# Nanobody variants against an acylphosphatase

The starting design is a 123-residue nanobody (VHH) modelled against a helix and the neighbouring strands of the acylphosphatase from Pseudothermotoga lettingae. All structures and outcomes here come from computed predictions of the interface, with no affinity measured.

Target sequence: MQALFIKISGRVHGVGFRYFTYKLANKMKIKGYVRNAEDGSVEIHAEAPEEILVEFLKAVSIGPPMATVISVKYERVAGQNFTSFDIVP

Starting design: QVQLQESGGGLVQAGGSLRLSCTTSGFTSSLRLLSWFRQAPGEEREFVGAISTIGGSTDYADSVKGRFTISRDNAKNTFYLQMNSLKTEDTAVYYCAADRVGVYGFVKLYQYWGQGTQVTVSS

Folding the sequences together gives this model.
């Protein structure tokens, strides 16, 4: 189990990105959250096995059809033992 | 196929400067990031910095910010790492790398790697 904090920049607000991420994470059994940050980015905390996180990163780097993803950055962080994946404020 | 080849490594004294080059060839049109990593003996490969093929923005590891600069010359299919104010802890094998995904510094997502060039910083 690994935990990543992921920051996605581009045209990513108002394009269904949080819902896209929520559906993807639940399908892949990833725990954590997704939110819109005030700087216009989307922030994700994801807890899963490394192999699952590799595929997750590939998918969010594309995003939903109306998104334009310019930059994806990550940090390895301590797990917080999330039991679900949710959209949060 | 994308091929990457580093050059410009060597021995340099602390406080000095060195410029590494990475020449790219092959099917490069869909690459998203052109990046530098380094690896000291007994350590994992560490992200140094990257330049985006879209818009040319850059990002750097905190340990090298302000000292290292990445630039690109598209006409020569080459990107560079300018290393200034070198420290002994910068001693490592430096690799250039490229990927089609666009996640900065995530080693497992980089599909293409050079063979590495040694940089040794002496006191």
């Amino acid at each position: 189990m690994q935990a990543l904090f992921i920051k996605i920049s581009g045209r990513v607000h108002g394009v269904g990105f949080r819902y896209f991420t929520y559906k993807l994470a639940n399908k892949m059994k990833i725990k954590g959250y997704v939110r819109n940050a005030e700087d216009g980015s989307v922030e994700i905390h994801a807890e899963a096995p490394e192999e699952i996180l590799v595929e997750f990163l590939k998918a969010v780097s594309i995003g939903p059809p109306m998104a334009t993803v310019i930059s994806v950055k990550y940090e390895r962080v301590a797990g917080q033992n999330f039991t679900s994946f949710d959209i949060v404020p | 196929q994308v091929q990457l080849q580093e050059s410009g490594g060597g021995l340099v004294q602390a406080g000095g400067s060195l410029r590494l080059s990475c020449t790219t060839s092959g099917f490069t049109s869909s690459l998203r990031l052109l990046s530098w990593f380094r690896q000291a003996p007994g350590e994992e490969r560490e992200f140094v910095g990257a330049i985006s093929t879209i818009g040319g923005s850059t990002d750097y590891a905190d340990s090298v910010k302000g000292r290292f600069t990445i630039s690109r010359d598209n006409a020569k299919n080459t990107f560079y790492l300018q290393m200034n104010s070198l420290k002994t802890e910068d001693t490592a094998v430096y690799y250039c790398a490229a990927d089609r995904v666009g996640v900065y510094g995530f080693v497992k997502l980089y599909q293409y790697w050079g063979q590495g060039t040694q940089v040794t910083v002496s006191s």

Numbering is sequential along each chain and follows no antibody scheme.

CDR3 supplies most of the interface. Its Val103 and Phe106 rest against target Leu57 and Tyr74, reaching Val72 and Val54 respectively, while the backbones of its Tyr104 and Gly105 hydrogen-bond to target Val72 and Tyr74. Along the target helix, binder Val101 and Leu109 meet Lys58, and binder Lys108 forms a salt bridge with Glu50. Arg32 in CDR1 hydrogen-bonds to the backbone of target Val69, and Asp59 in CDR2 pairs with target Lys73.

## 1. D59Q and F106T

Together, D59Q and F106T are predicted to weaken binding greatly relative to the starting design, the initial incumbent. The variant cannot be placed reliably. Glutamine lacks the charge that pairs Asp59 with target Lys73, and threonine offers far less surface than Phe106 to target Val54, Leu57 and Tyr74. Either loss could be responsible.

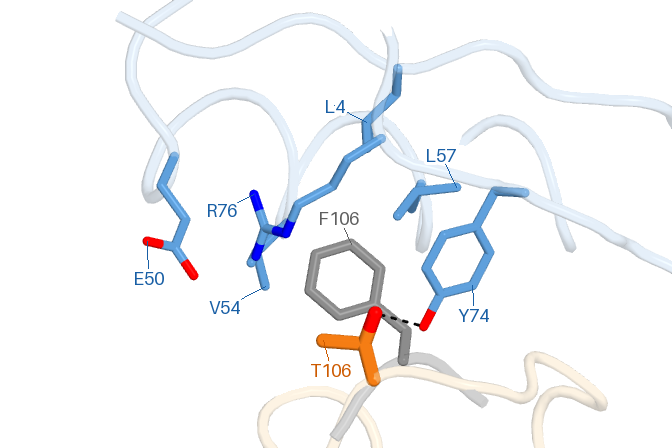
F106T is shown with the old side chain in gray, the new one in orange, and target residues including Val54, Leu57 and Tyr74 in blue. These views use one predicted model apiece and draw its polar contacts as dashes; a bond that most other predictions lack is treated as absent in the text.

## 2. V103Y

V103Y is predicted to diminish binding sharply. Binder Val103 nestles among target Leu57, Val72 and Tyr74, whereas the tyrosine variant finds no dependable pose. A large phenolic ring probably overfills this nonpolar space.

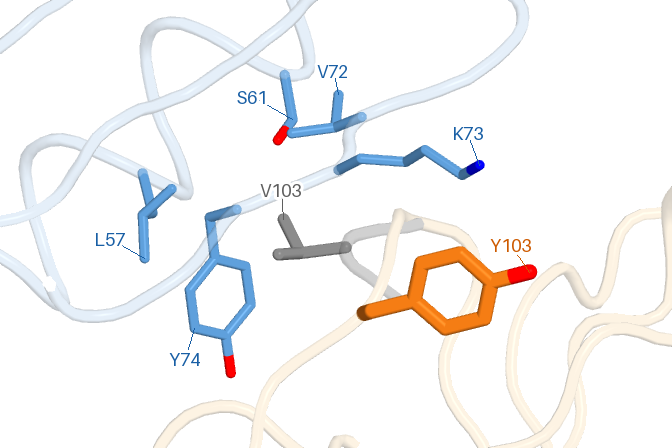
V103Y is shown beside target Leu57, Val72 and Tyr74.

## 3. F106M

The substitution F106M is predicted to weaken binding severely, and the nanobody's placement becomes uncertain. Methionine is hydrophobic too, so the patch formed by target Val54, Leu57 and Tyr74 seems to favor the breadth and rigidity of a ring.

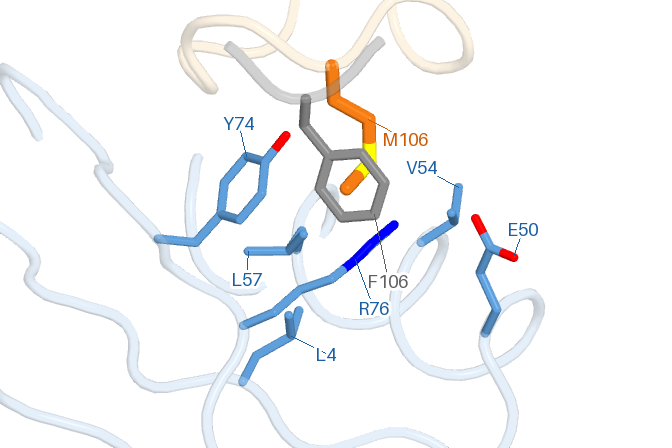
F106M faces target Val54, Leu57 and Tyr74.

## 4. Y104L and K108N

Combining Y104L with K108N is predicted to diminish binding greatly, leaving no trustworthy model of the complex. Leucine replaces the ring lying along target Lys73, and neutral asparagine cannot keep the salt bridge to target Glu50. Their separate costs are unresolved.

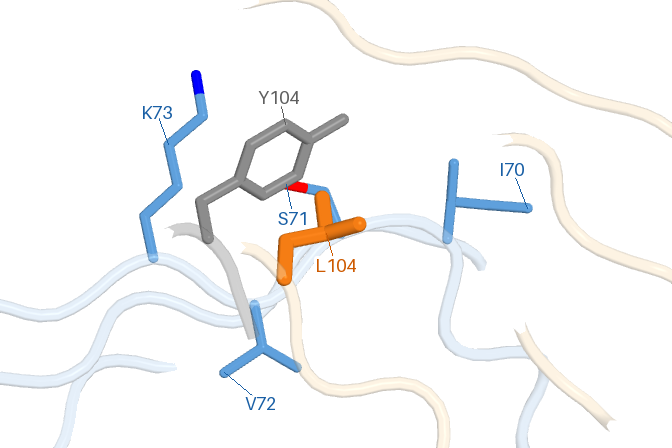
Y104L appears with target Ile70, Ser71, Val72 and Lys73.

## 5. Y104M

On its own, Y104M is predicted to weaken binding by a wide margin. No clear pose emerges. Methionine could in principle keep the backbone hydrogen bond to target Val72, which suggests that the tyrosine side chain against target Lys73 matters in itself.

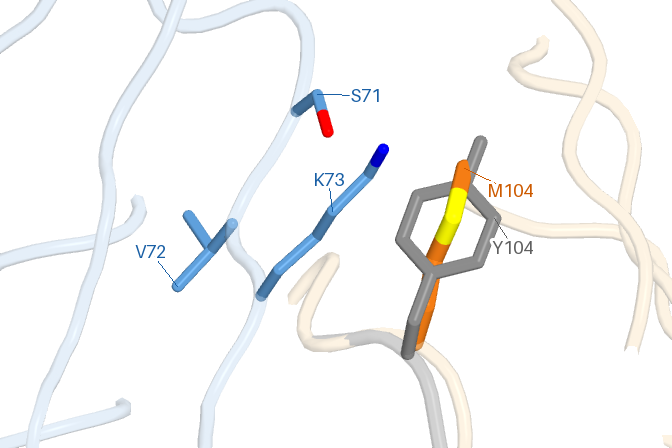
Y104M is drawn next to target Ser71, Val72 and Lys73.

## 6. Y104W and K108H

The pair Y104W and K108H is predicted to diminish binding steeply, and the binding geometry is unresolved. Tryptophan may be too bulky beside target Lys73, or the shorter, mostly neutral histidine may be a poor partner for target Glu50.

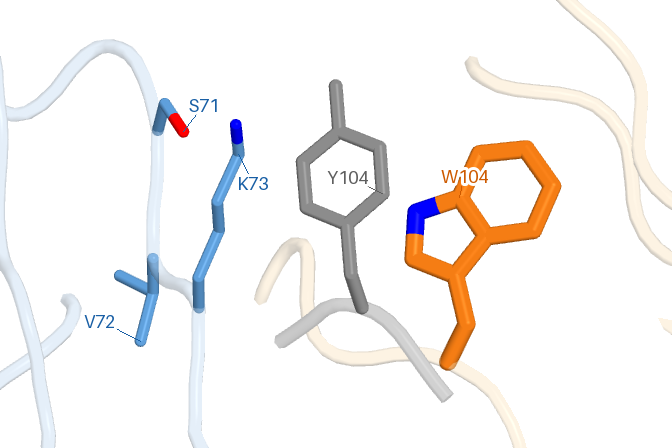
Y104W is shown with target Ser71, Val72 and Lys73.

## 7. G102L

G102L is predicted to weaken binding. Binder Gly102 only grazes target Val72, while leucine makes a backbone hydrogen bond with it and leans on target Ile70. These added contacts do not explain the decline. The starting design remains the incumbent.

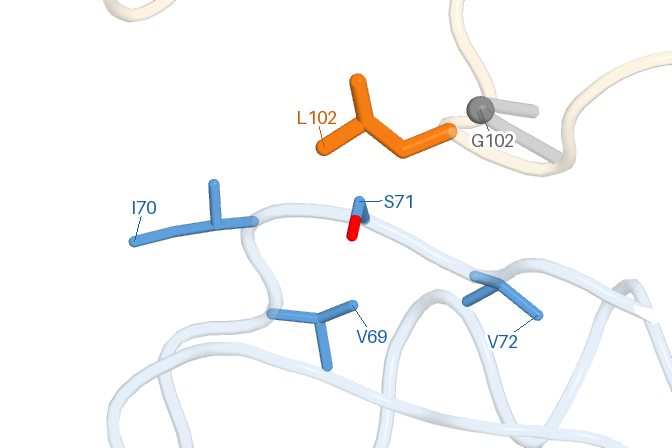
G102L lies beside target Val69, Ile70, Ser71 and Val72.

## 8. V101L and G102P

V101L with G102P is predicted to strengthen binding greatly, and this variant becomes the incumbent. Leu101 keeps valine's contact with target Lys58. Pro102 meets target Ile70 and forms a backbone hydrogen bond with target Val72.

Leucine at 102 makes those same contacts without benefit, so proline may help by holding the loop in a suitable shape. The larger side chain at 101 could also contribute, since neither substitution is tested alone.

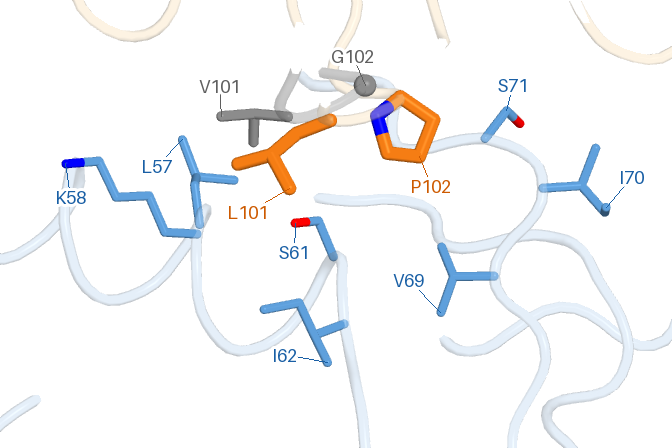
G102P and V101L are shown with target residues including Lys58, Ser61 and Ile70.

## 9. V103F

Against the new incumbent, V103F is predicted to diminish binding heavily. Binder Val103 here sits against target Val72, and phenylalanine leaves the complex without a reliable arrangement. As with tyrosine, an aromatic ring appears too large for this position.

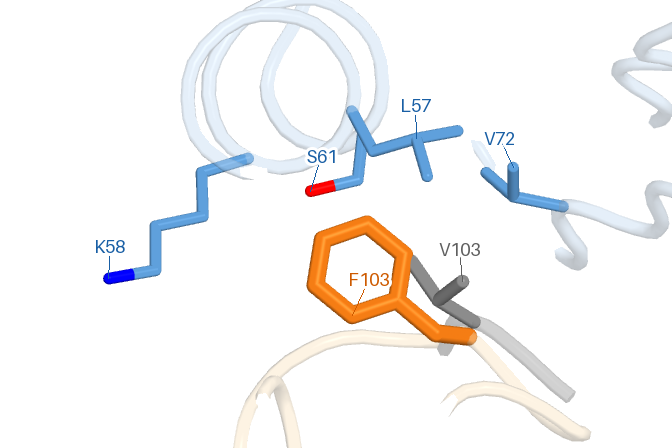
V103F appears among target Leu57, Lys58, Ser61 and Val72.

## 10. L109W

L109W is predicted to weaken binding drastically. Binder Leu109 fits against Val54, Leu57 and Lys58 of the target helix, but the variant has no well-defined placement. The rigid indole plausibly needs more room than that surface allows.

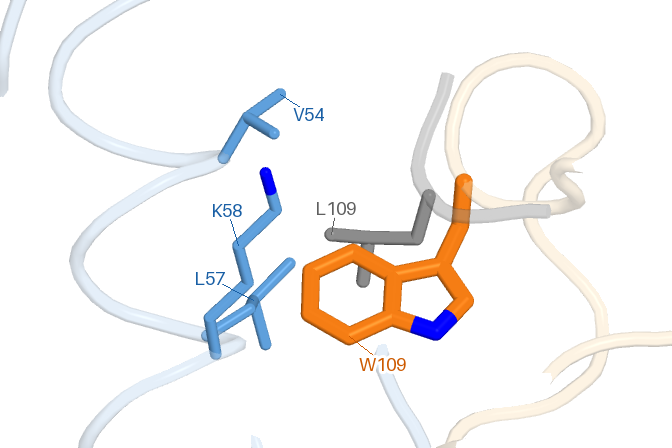
L109W faces target Val54, Leu57 and Lys58.

## 11. R32Y and G105T

Introducing R32Y and G105T is predicted to diminish binding greatly, with no credible pose to inspect. Tyrosine may fail to replace arginine's hydrogen bond to the backbone of target Val69. Threonine may crowd or reshape the loop where binder Gly105 bonds to target Tyr74.

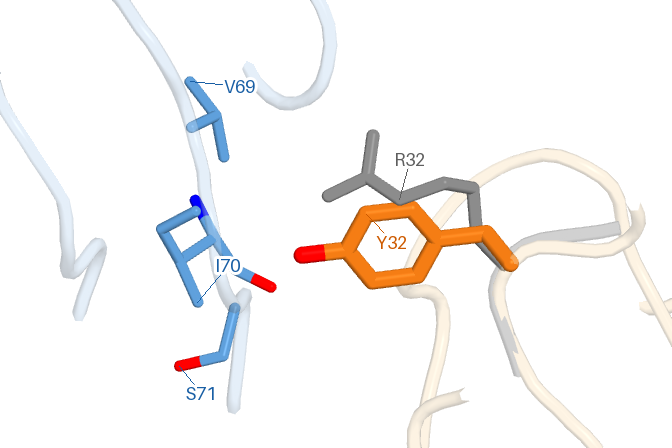
R32Y, with the variant laid onto the earlier design's pose, is shown near target Val69, Ile70 and Ser71.

## 12. R32K and F106M

The variant carrying R32K and F106M is predicted to weaken binding sharply. Lys32 keeps the positive charge but loses the hydrogen bond to target Val69. Met106 still touches target Val54, Leu57 and Tyr74, yet both it and binder Lys108 lack the incumbent's packing against target Glu50. Variant 3 suggests that methionine could be enough to cause the drop, though lysine may add to it.

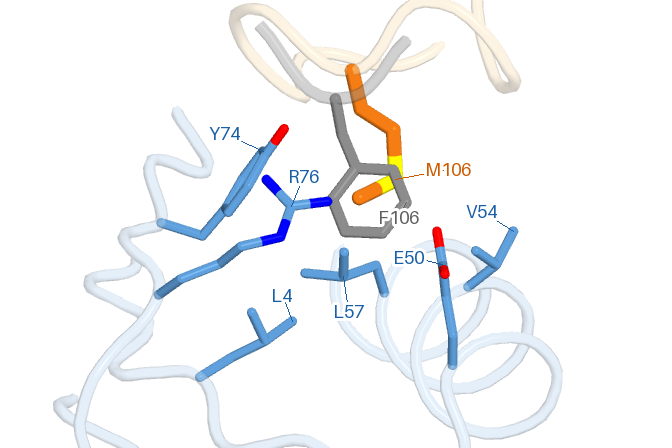
F106M is drawn with target Glu50, Val54, Leu57 and Tyr74.

## 13. L101T and F106Y

Jointly, L101T and F106Y are predicted to boost binding, and both are carried forward. Tyr106 preserves the ring's contacts with target Val54, Leu57 and Tyr74 and adds a hydrogen bond to target Glu50. Thr101 gives up target Lys58 and only brushes Ser61. A hydroxyl reaching a carboxylate at the rim of a nonpolar patch is a plausible source of the gain, but its effect is not isolated.

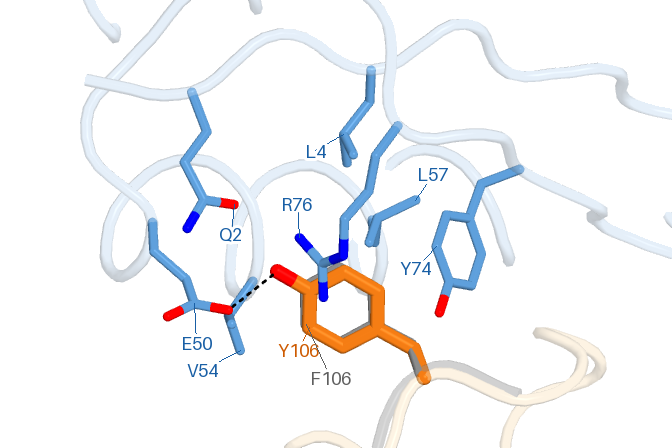
F106Y is shown among target Glu50, Val54, Leu57 and Tyr74.

## 14. D99N

D99N is predicted to strengthen binding and joins the incumbent. Neither aspartate nor asparagine at this CDR3 position makes a persistent target contact, and binder Pro102 loses its packing against target Ile70, so the contacts leave the gain unexplained. Removing the charge might alter the loop's conformation or electrostatics.

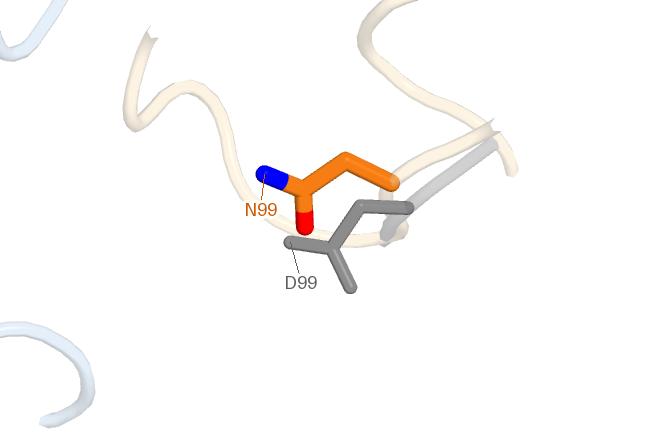
D99N is shown with no target residue close enough to draw.

## 15. Y104F and Y106M

Y104F plus Y106M is predicted to diminish binding greatly. Phe104 retains the contacts with target Ser71 and Lys73 and the backbone bond to Val72. Met106 loses the hydrogen bond and packing with target Glu50, against which binder Lys108 also stops packing. Nearby, binder Leu109 trades target Leu57 for Val54, and binder Val103 picks up Leu57. Methionine is the likelier cause, although phenylalanine is not shown to be harmless.

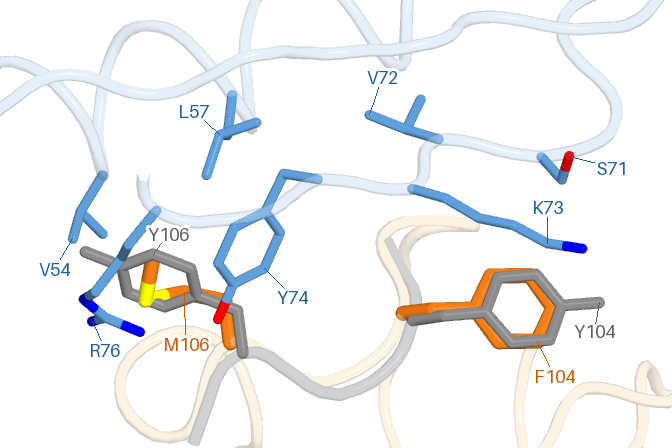
Y106M and Y104F appear with target Val54, Leu57, Ser71, Lys73 and Tyr74.

## 16. P102S and Y106I

Pairing P102S with Y106I is predicted to weaken binding severely, and the model settles on no convincing pose. Serine probably loosens the loop where Pro102 meets target Ser61 and Val72. Isoleucine has neither a ring to cover the nonpolar patch nor a hydroxyl for target Glu50.

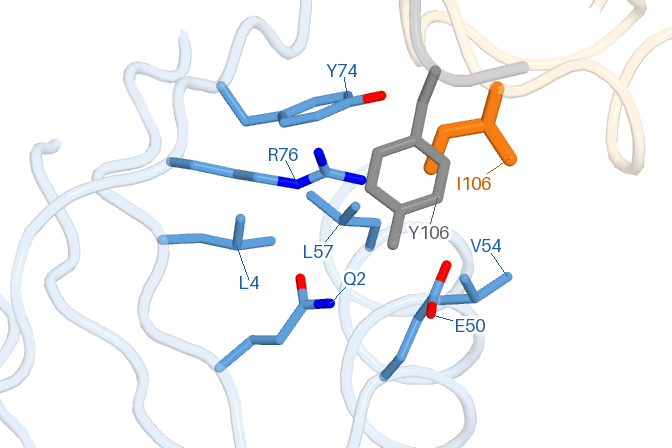
Y106I is shown near target Glu50, Val54, Leu57 and Tyr74.

## 17. Y104R

Y104R is predicted to diminish binding steeply, leaving the nanobody's position in doubt. Arginine removes the ring resting on target Ser71 and Lys73, as methionine does, and its positive charge may also repel that lysine.

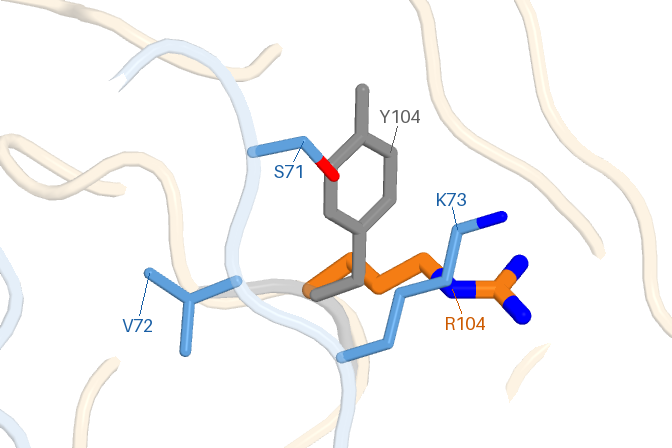
Y104R is drawn beside target Ser71, Val72 and Lys73.

## The best design

The best design overall is variant 14, which differs from the start by D99N, V101T, G102P and F106Y. Together these are predicted to strengthen binding greatly, and the interface is modelled with confidence.

Final sequence: QVQLQESGGGLVQAGGSLRLSCTTSGFTSSLRLLSWFRQAPGEEREFVGAISTIGGSTDYADSVKGRFTISRDNAKNTFYLQMNSLKTEDTAVYYCAANRTPVYGYVKLYQYWGQGTQVTVSS

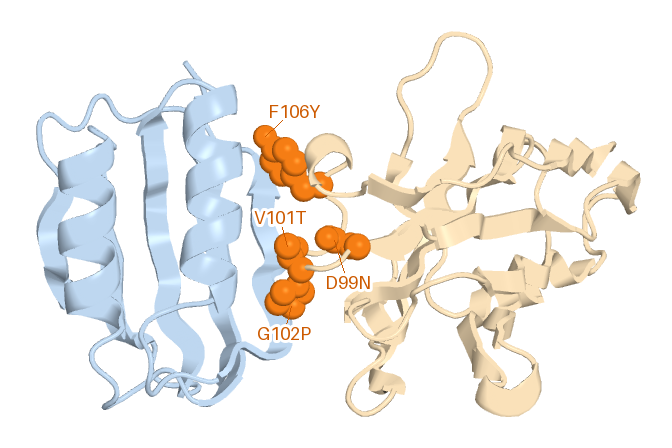
The whole final complex shows the target in pale blue and the binder in pale orange, with side chains that differ from the start as orange spheres.

## What this target wants from a binder

The predictions favor a CDR3 whose backbone hydrogen-bonds to target Val72 and Tyr74 while its side chains cover the adjacent helix. On the binder, that means proline at 102, compact valine at 103, tyrosine at 104 along target Lys73, and leucine at 109. Position 106 favors an aromatic ring, with tyrosine also able to bond to target Glu50. Neutral asparagine is preferred to aspartate at 99, and threonine is accommodated at 101.

The best design also keeps binder Arg32, Gly105 and the salt bridges from binder Asp59 and Lys108 to target Lys73 and Glu50. Evidence for these four is less direct, because each is changed only alongside another residue.

The predictions disfavor large rings at 103 and 109, nonaromatic replacements at 104 and 106, and leucine in place of glycine at 102, despite the contacts it adds.